A site built largely from β-strands poses a mixed chemical problem: a binder has to cover exposed hydrophobic side chains while accommodating the polar and charged groups among them. Here the site belonged to an EF-Tu-like translation elongation factor GTPase from Paenibacillus, possibly a single domain of it, and the binder was a 124-residue nanobody.

Target sequence: MFTIEVEDVFEAQGKGGVIAGRILNNSSILKVGDNLISSEDDGVSIPVKQIQLMNYEVGIQNIKHIGILTNVSVTSLREHVGKRLHKK

Starting nanobody: QVQLQESGGGLVQAGGSLRLSCAASGRISSNGAMGWFRQAPGKEREFVAAVLEAFDLTYYADSVKGRFTISRDNAKNTVFLQMNSLKPEDTAVYYCAGKETFFRLDRAGAYDYWGKGTQVTVSS

The predicted pose of the binder on its target:
């Protein structure tokens, strides 16, 4: 299971929307080409185009945050802020 | 600790341009961000623009899109804000800010490092 909470979304210069997420479950590995789905909306499938894992210094030893570049518009991604997405 | 120093503020007529610079005393994480906020008298500090290395991302407040451009010179640890088509409502103290992550780019409370600010005054 791979699960994130979407904390923010941003536009990447003509490339699509970026999800900034907090990792809630990483018992499986998210890879480029995977899809993120919403438990709240069965029609949602968000392709993962690029991944950036983030480390935080001092007091944060584990990777807890992830940036995900998608080809989905930032307008569509905003619907997921504060909600969870799962690897399909 | 990273220290930030703004420069380039001043007085300019409406329609004019200014370029702000922010020199950082050290490197912010490649997963981090640098940005600009501004505060007019009697108002809360508001987000202007941010830039981060990851995904080559820039992000702007709606009020400045198309007029302001944020950019970075990594060789000098310097971030710039090119402000064009200035309006009197752009008058504010402009603050450079930095953070070690790239979430909550438009939230002042999420930034770890702050400059002392530089005054921009746009006369009508």
């Amino acid at each position: 299971m791979f699960t994130i909470e979407v904390e923010d979304v941003f536009e990447a210069q003509g490339k699509g929307g970026v999800i900034a997420g907090r990792i809630l479950n990483n018992s499986s590995i998210l890879k480029v080409g995977d899809n993120l789905i919403s438990s709240e909306d069965d029609g949602v499938s968000i392709p993962v185009k690029q991944i950036q894992l983030m480390n935080y210094e001092v007091g944060i030893q584990n990777i807890k945050h992830i940036g995900i570049l998608t080809n989905v518009s930032v307008t569509s991604l905003r619907e997921h802020v504060g909600k969870r997405l799962h690897k399909k | 600790q990273v220290q930030l120093q703004e420069s380039g503020g001043g007085l300019v007529q409406a329609g004019g341009s200014l370029r702000l610079s922010c020199a950082a005393s050290g490197r912010i994480s490649s997963n981090g961000a640098m940005g600009w906020f501004r505060q007019a008298p009697g108002k809360e500090r508001e987000f202007v623009a941010a830039v981060l290395e990851a995904f080559d991302l820039t992000y702007y407040a709606d009020s400045v899109k198309g007029r302001f451009t944020i950019s970075r010179d990594n060789a000098k640890n310097t971030v710039f804000l090119q402000m064009n088509s200035l309006k009197p409502e752009d008058t504010a103290v402009y603050y450079c800010a930095g953070k070690e992550t790239f979430f909550r780019l438009d939230r002042a409370g999420a930034y770890d490092y702050w400059g002392k600010g530089t005054q921009v005054t746009v006369s009508s």

All structures and effects on binding were predicted by computation, not measured. Each candidate was made from the baseline, the best design up to that point. Numbering runs sequentially along each chain and follows no antibody scheme.

## Candidate 1: T58V+T101F

T58 in CDR2 grazed target E11 and Q13, while T101 in CDR3 rested on target Y56. Computationally, the binder carrying T58V+T101F bound comparably to the baseline and was set aside. V58 settled against target Q13, and F101 met target M54 and H65 instead of Y56. The added hydrophobic surface seemed to rearrange contacts without net benefit.

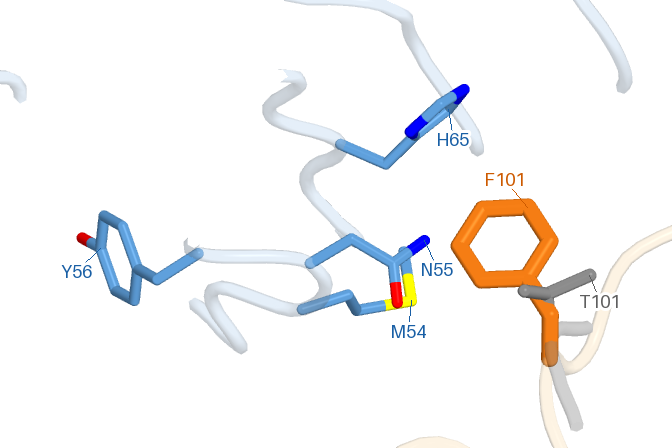
T101F near target M54, N55, Y56 and H65, with the old side chain gray, the new one orange and target residues blue. In every panel, a dashed line is a polar contact in that particular model; the text counts only contacts that most of the models share.

## Candidate 2: F55Y+L105S

F55 in CDR2 sat among target Q50, I51, Q52, G67 and L69, and L105 in CDR3 lay against target F10. Relative to the baseline, F55Y+L105S weakened the predicted association and was dropped. No reliable pose emerged. Burying a hydroxyl at 55 or losing hydrophobic contact at 105 could each have been responsible.

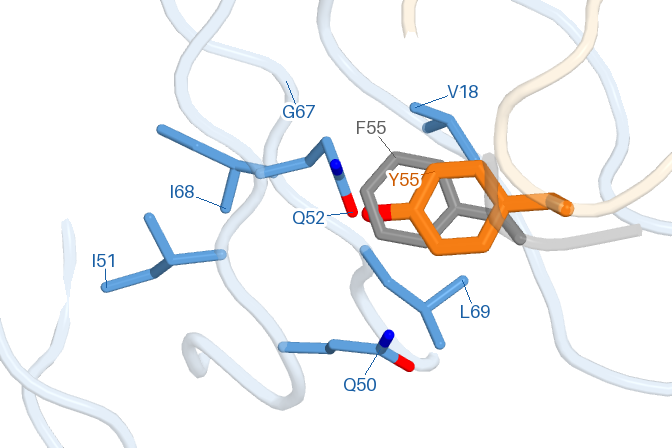
F55Y among target V18, Q50, I51, Q52, G67, I68 and L69.

## Candidate 3: N31S+T101N

N31 in CDR1 hydrogen-bonded to target Q52 and touched M54, while binder T101 contacted target Y56. Following N31S+T101N, the modelled complex showed improved binding, and this became the baseline. S31 fitted against target Q52 and M54, N101 only brushed target M54 and Y56, and binder F103 gained contact with target G21. These contacts did not clearly explain the gain, and neither swap was tested alone.

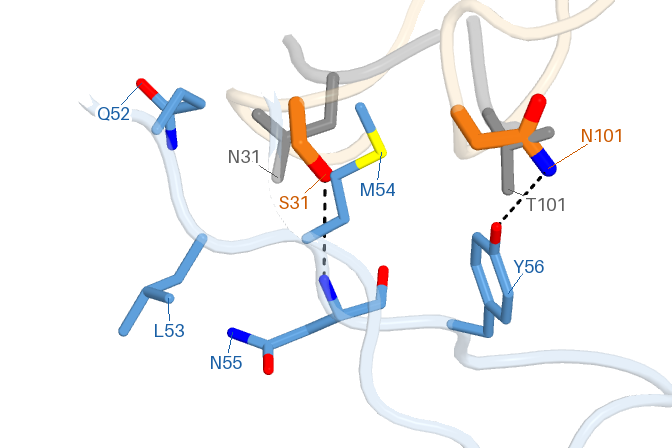
N31S+T101N beside target Q52, L53, M54, N55 and Y56.

## Candidate 4: S29T+S30Y

In CDR1, S29 had no consistent target contact and S30 just reached target Q52. With S29T+S30Y in place, the binder was predicted to match the baseline, which stayed. T29 remained uninvolved and Y30 leaned on target Q52. Binder N101 gained contact with target M54, but binder S31 and A54 lost their contacts with target M54 and Q52, respectively, and binder F55 lost a backbone hydrogen bond to target K15. Gains and losses may have cancelled.

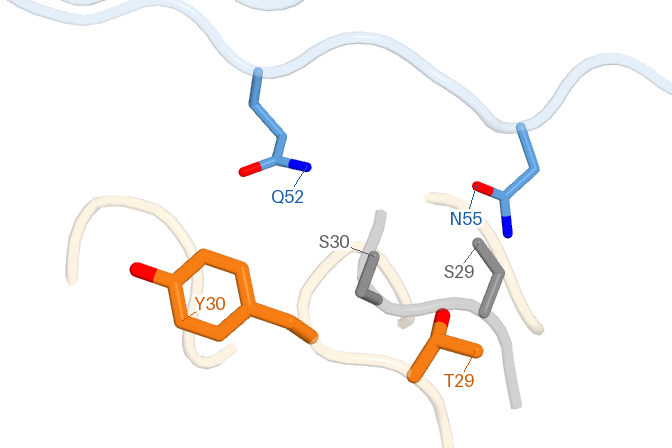
S29T+S30Y with target Q52 and N55.

## Candidate 5: R104K

R104 in CDR3 made only glancing contact with target E7 and D8. In terms of computed binding, R104K was neither a gain nor a loss, and it was not kept. K104 merely skimmed target D8. Neither cation formed a salt bridge with the acidic pair, which probably made them interchangeable.

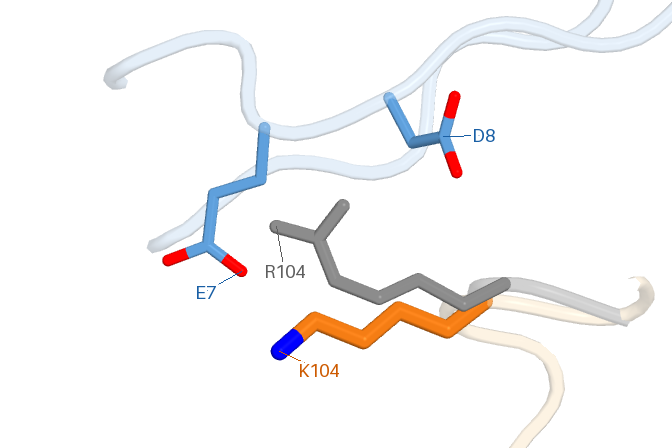
R104K beside target E7 and D8.

## Candidate 6: F55Y+F102M

Binder F55 was surrounded by target V18, Q50, I51, Q52, G67, I68 and L69, with a backbone hydrogen bond to K15. F102 in CDR3 covered target F10, Q52, M54 and G67. Once F55Y+F102M was made, the binder was expected to grip far more loosely than the baseline, and it was discarded. It could not be placed with confidence. This second setback involving Y55 suggested that its pocket disfavored a hydroxyl, although losing the ring at 102 may also have mattered.

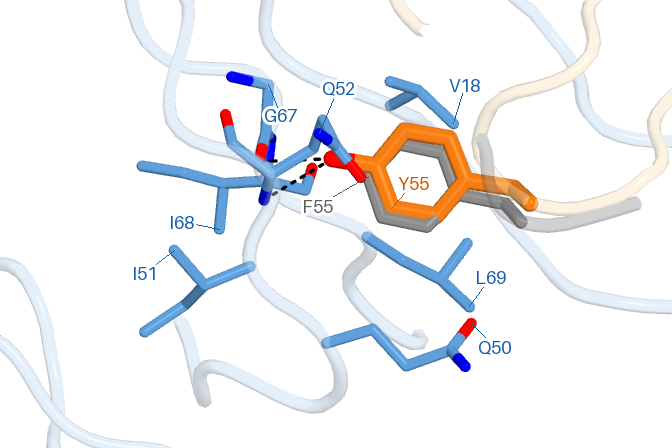
F55Y with target V18, Q50 to Q52 and G67 to L69.

## Candidate 7: F103Y

F103 in CDR3 contacted target E7, A20, G21, M54 and H65. Computationally, the binder carrying F103Y bound about as well as the baseline and was not adopted. Y103 hydrogen-bonded to target E7 and lay against E7 and H65. The new bond plausibly just compensated for the packing given up.

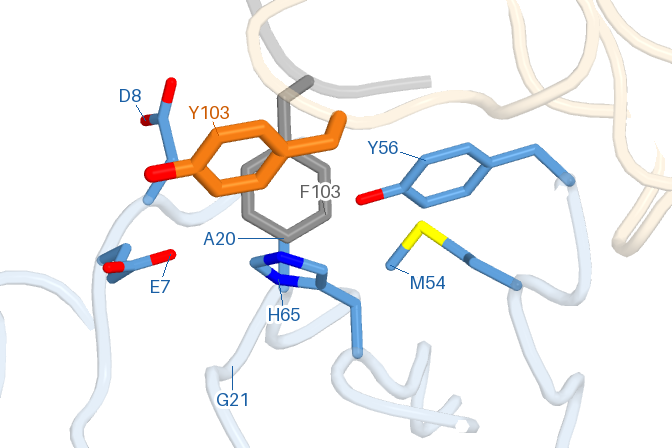
F103Y near target E7, D8, A20, G21, M54, Y56 and H65.

## Candidate 8: F55D+F103V

Binder F55 filled the pocket around target V18, I51 and L69, while binder F103 spanned the patch from target E7 to M54 and H65. Relative to the baseline, F55D+F103V greatly weakened the predicted association and was rejected. There was no dependable pose. A carboxylate in a largely nonpolar pocket was a likely cause, though the shorter valine at 103 could have contributed.

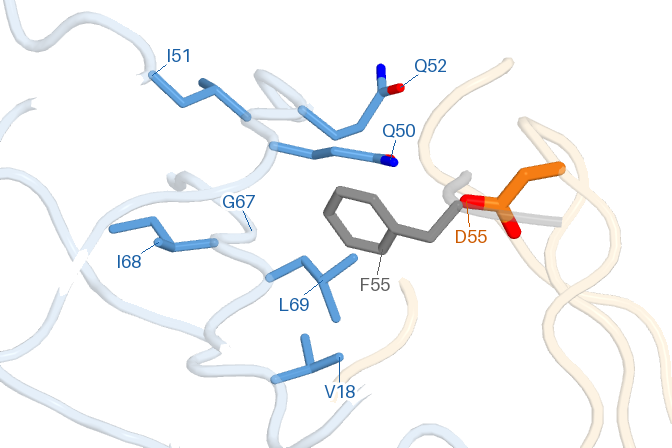
F55D laid onto the earlier design's pose, with target V18, Q50 to Q52 and G67 to L69.

## Candidate 9: L57K+R104Y

L57 in CDR2 rested on target F10, A12 and V18, and binder R104 hardly reached target E7 and D8. Following L57K+R104Y, the modelled complex showed severely impaired binding, so the baseline stood. The binder's placement was uncertain. Lysine's charge may have been costly against that hydrophobic patch, but this pair alone could not assign the blame.

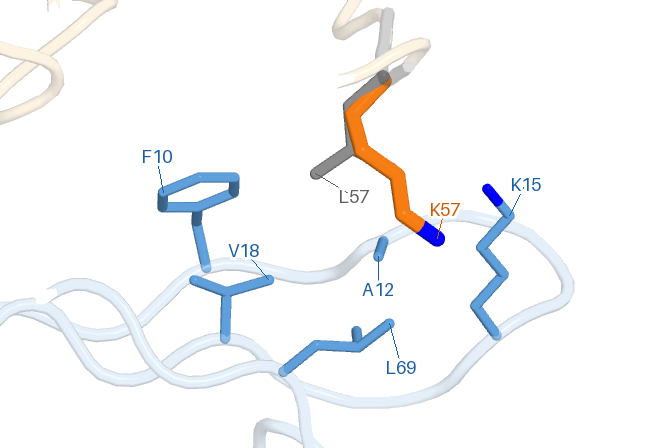
L57K laid onto the earlier design's pose, with target F10, A12, K15, V18 and L69.

## Candidate 10: S31R+L57V

Binder S31 touched target Q52 and M54, and binder L57 touched target F10, A12 and V18. With S31R+L57V in place, the binder appeared in the prediction to match the baseline, and neither swap was retained. R31 kept serine's partners, while V57 no longer reached target V18. Other packing shifted, and binder D106 came near the like-charged target D8. Both positions apparently tolerated some change in size.

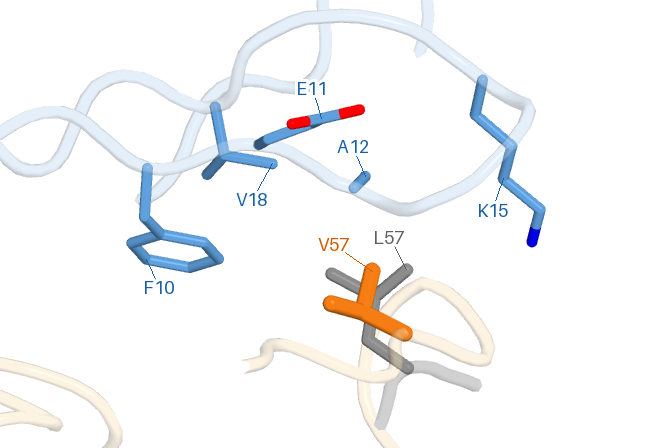
L57V beside target F10, E11, A12, K15 and V18.

## Candidate 11: F103L

The ring of binder F103 lay across target E7, A20, G21, M54 and H65. In terms of predicted binding, F103L was an improvement, and it entered the baseline. L103 kept only target M54 and H65 as partners, so added contact did not explain the result. A smaller, still hydrophobic side chain may simply have fitted better.

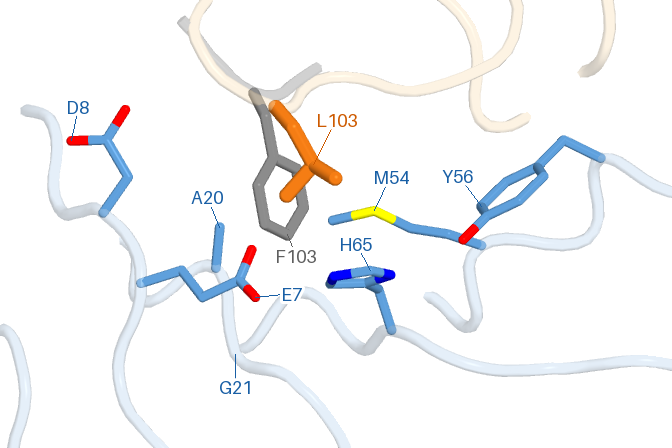
F103L near target E7, D8, A20, G21, M54, Y56 and H65.

## Candidate 12: D56P+L57T

In CDR2, D56 grazed target K15 and L57 sat against target A12 and V18. Once D56P+L57T was made, the binder was expected to hold the target much more loosely than the baseline did, and it was dropped. No trustworthy pose was found. Proline may have distorted the backbone next to binder F55, or threonine may have been too polar at 57.

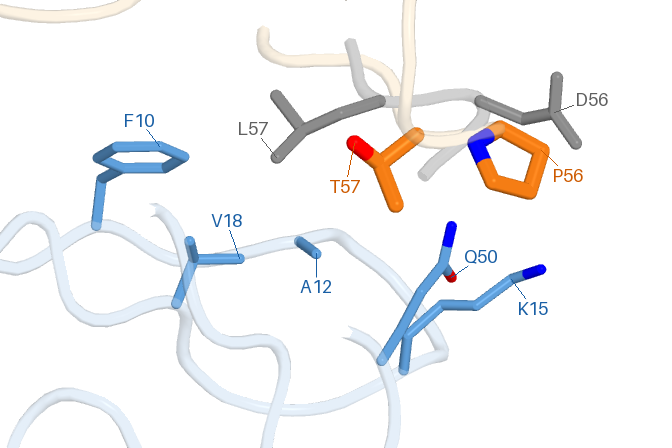
D56P+L57T with target F10, A12, K15, V18 and Q50.

## Candidate 13: S31L+T58L

Binder S31 now touched target Q52 and hydrogen-bonded to the backbone of target N55, while binder T58 brushed target E11 and Q13. Computationally, the binder carrying S31L+T58L bound far less favorably than the baseline and was discarded. Without a reliable pose, the cause stayed unclear. Size alone at 31 seemed a poor explanation, since arginine had been tolerated there.

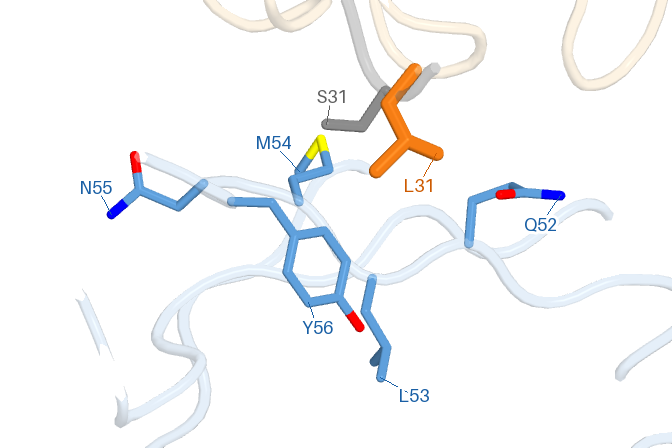
S31L beside target Q52, L53, M54, N55 and Y56.

## Candidate 14: L57A+R104Y

Binder L57 contacted target A12 and V18, and binder R104 remained at the fringe of target E7 and D8. Relative to the baseline, L57A+R104Y greatly strengthened the predicted association, and both swaps were carried forward.

A57 scarcely touched target A12, while Y104 lay against target E7 and D8 and made a backbone hydrogen bond to D8. Binder L52 gained contact with target F10, binder T58 formed a backbone-to-backbone hydrogen bond with target Q13, and framework Y60 also met Q13. Trimming 57 may have let CDR2 settle closer while tyrosine seated CDR3. R104Y had also been in candidate 9, which suggested that the residue at 57 mattered, although the backgrounds differed at 103 and neither swap was isolated.

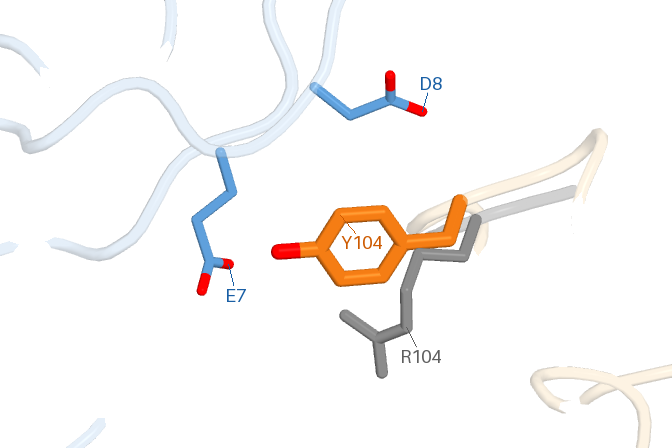
R104Y beside target E7 and D8.

## Candidate 15: N101T+L103D

In CDR3, N101 rested on target Y56 and L103 on target M54, Y56 and H65. Following N101T+L103D, the modelled complex showed impaired binding, and the baseline was kept. T101 contacted target M54 and Y56, but D103 lost leucine's packing and sat near target E7. Charge repulsion and lost hydrophobic contact were likely causes, though the return to threonine could have played a part.

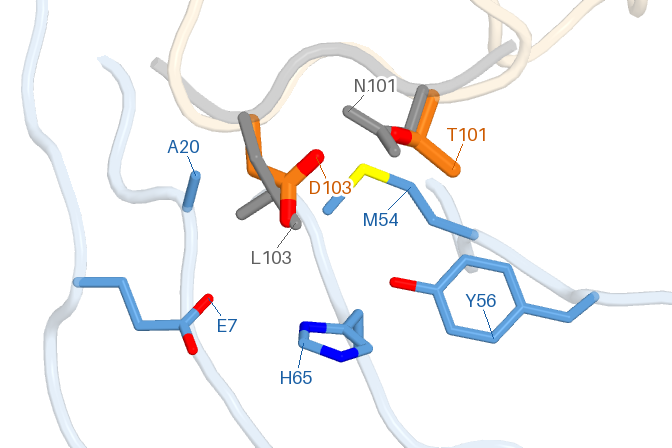
N101T+L103D near target E7, A20, M54, Y56 and H65.

## Candidate 16: F55R

Binder F55 still occupied the pocket formed by target V18, Q50 to Q52 and G67 to L69, with its backbone hydrogen bond to K15. With F55R in place, the binder was predicted to underperform the baseline by a wide margin and was rejected. No credible pose remained. This single swap tied the loss to position 55, probably because a flexible, charged side chain could not replace a buried phenyl ring.

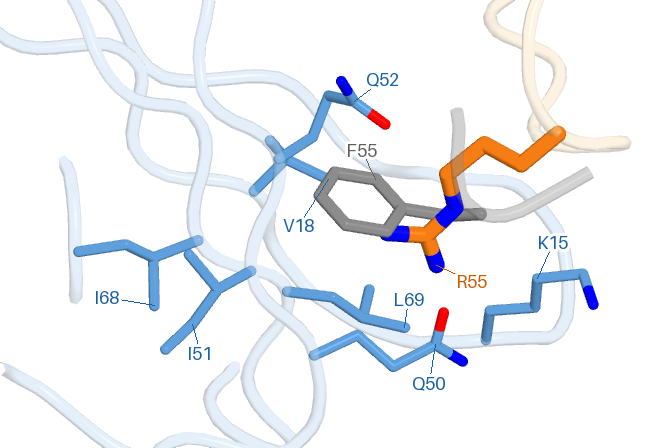
F55R laid onto the earlier design's pose, with target K15, V18, Q50 to Q52, I68 and L69.

## Candidate 17: S31A

S31 in CDR1 lay against target Q52 and M54. Once S31A was made, the binder was expected to grip about as tightly as the baseline, and serine was retained. A31 kept the same partners, suggesting that the hydroxyl contributed little here.

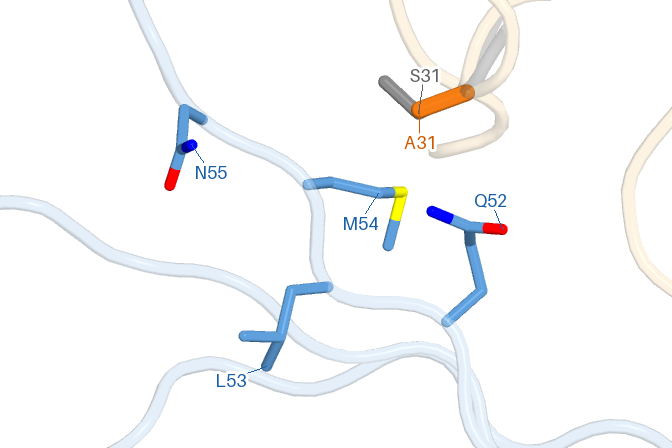
S31A beside target Q52, L53, M54 and N55.

## The resulting design and the target's preferences

The best design was candidate 14, carrying N31S+L57A+T101N+F103L+R104Y. It was predicted to bind far better than the start, with a confidently modelled interface.

Final nanobody: QVQLQESGGGLVQAGGSLRLSCAASGRISSSGAMGWFRQAPGKEREFVAAVLEAFDATYYADSVKGRFTISRDNAKNTVFLQMNSLKPEDTAVYYCAGKENFLYLDRAGAYDYWGKGTQVTVSS

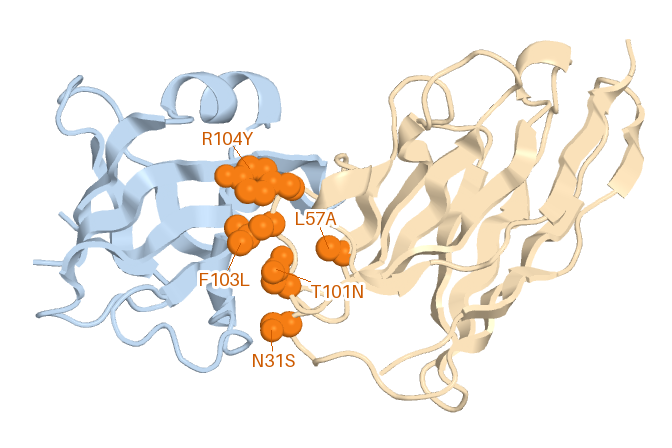
The final complex, with the target pale blue, the binder pale orange and the side chains that differ from the start as orange spheres.

The predictions favored a hydrophobic core on the binder: F55 in the pocket around target V18, I51 and L69, F102 across target F10 and M54, and binder L52, Y59 and L105 gathered on target F10. Position 103 did best with leucine, facing target M54, Y56 and H65. Alanine at 57 was favored together with tyrosine at 104, in a design with backbone hydrogen bonds to target Q13 and D8 and a salt bridge from framework K65 to target E11. Serine at 31 and asparagine at 101 helped as a pair, and alanine served equally at 31.

The predictions argued most clearly against replacing binder F55, especially with a charged residue. On the weaker evidence of paired swaps, they also disfavored lysine at 57, aspartate at 103 near target E7, and the combinations D56P+L57T and S31L+T58L. Candidates that added aromatic rings at binder positions 30 or 101 brought no predicted gain.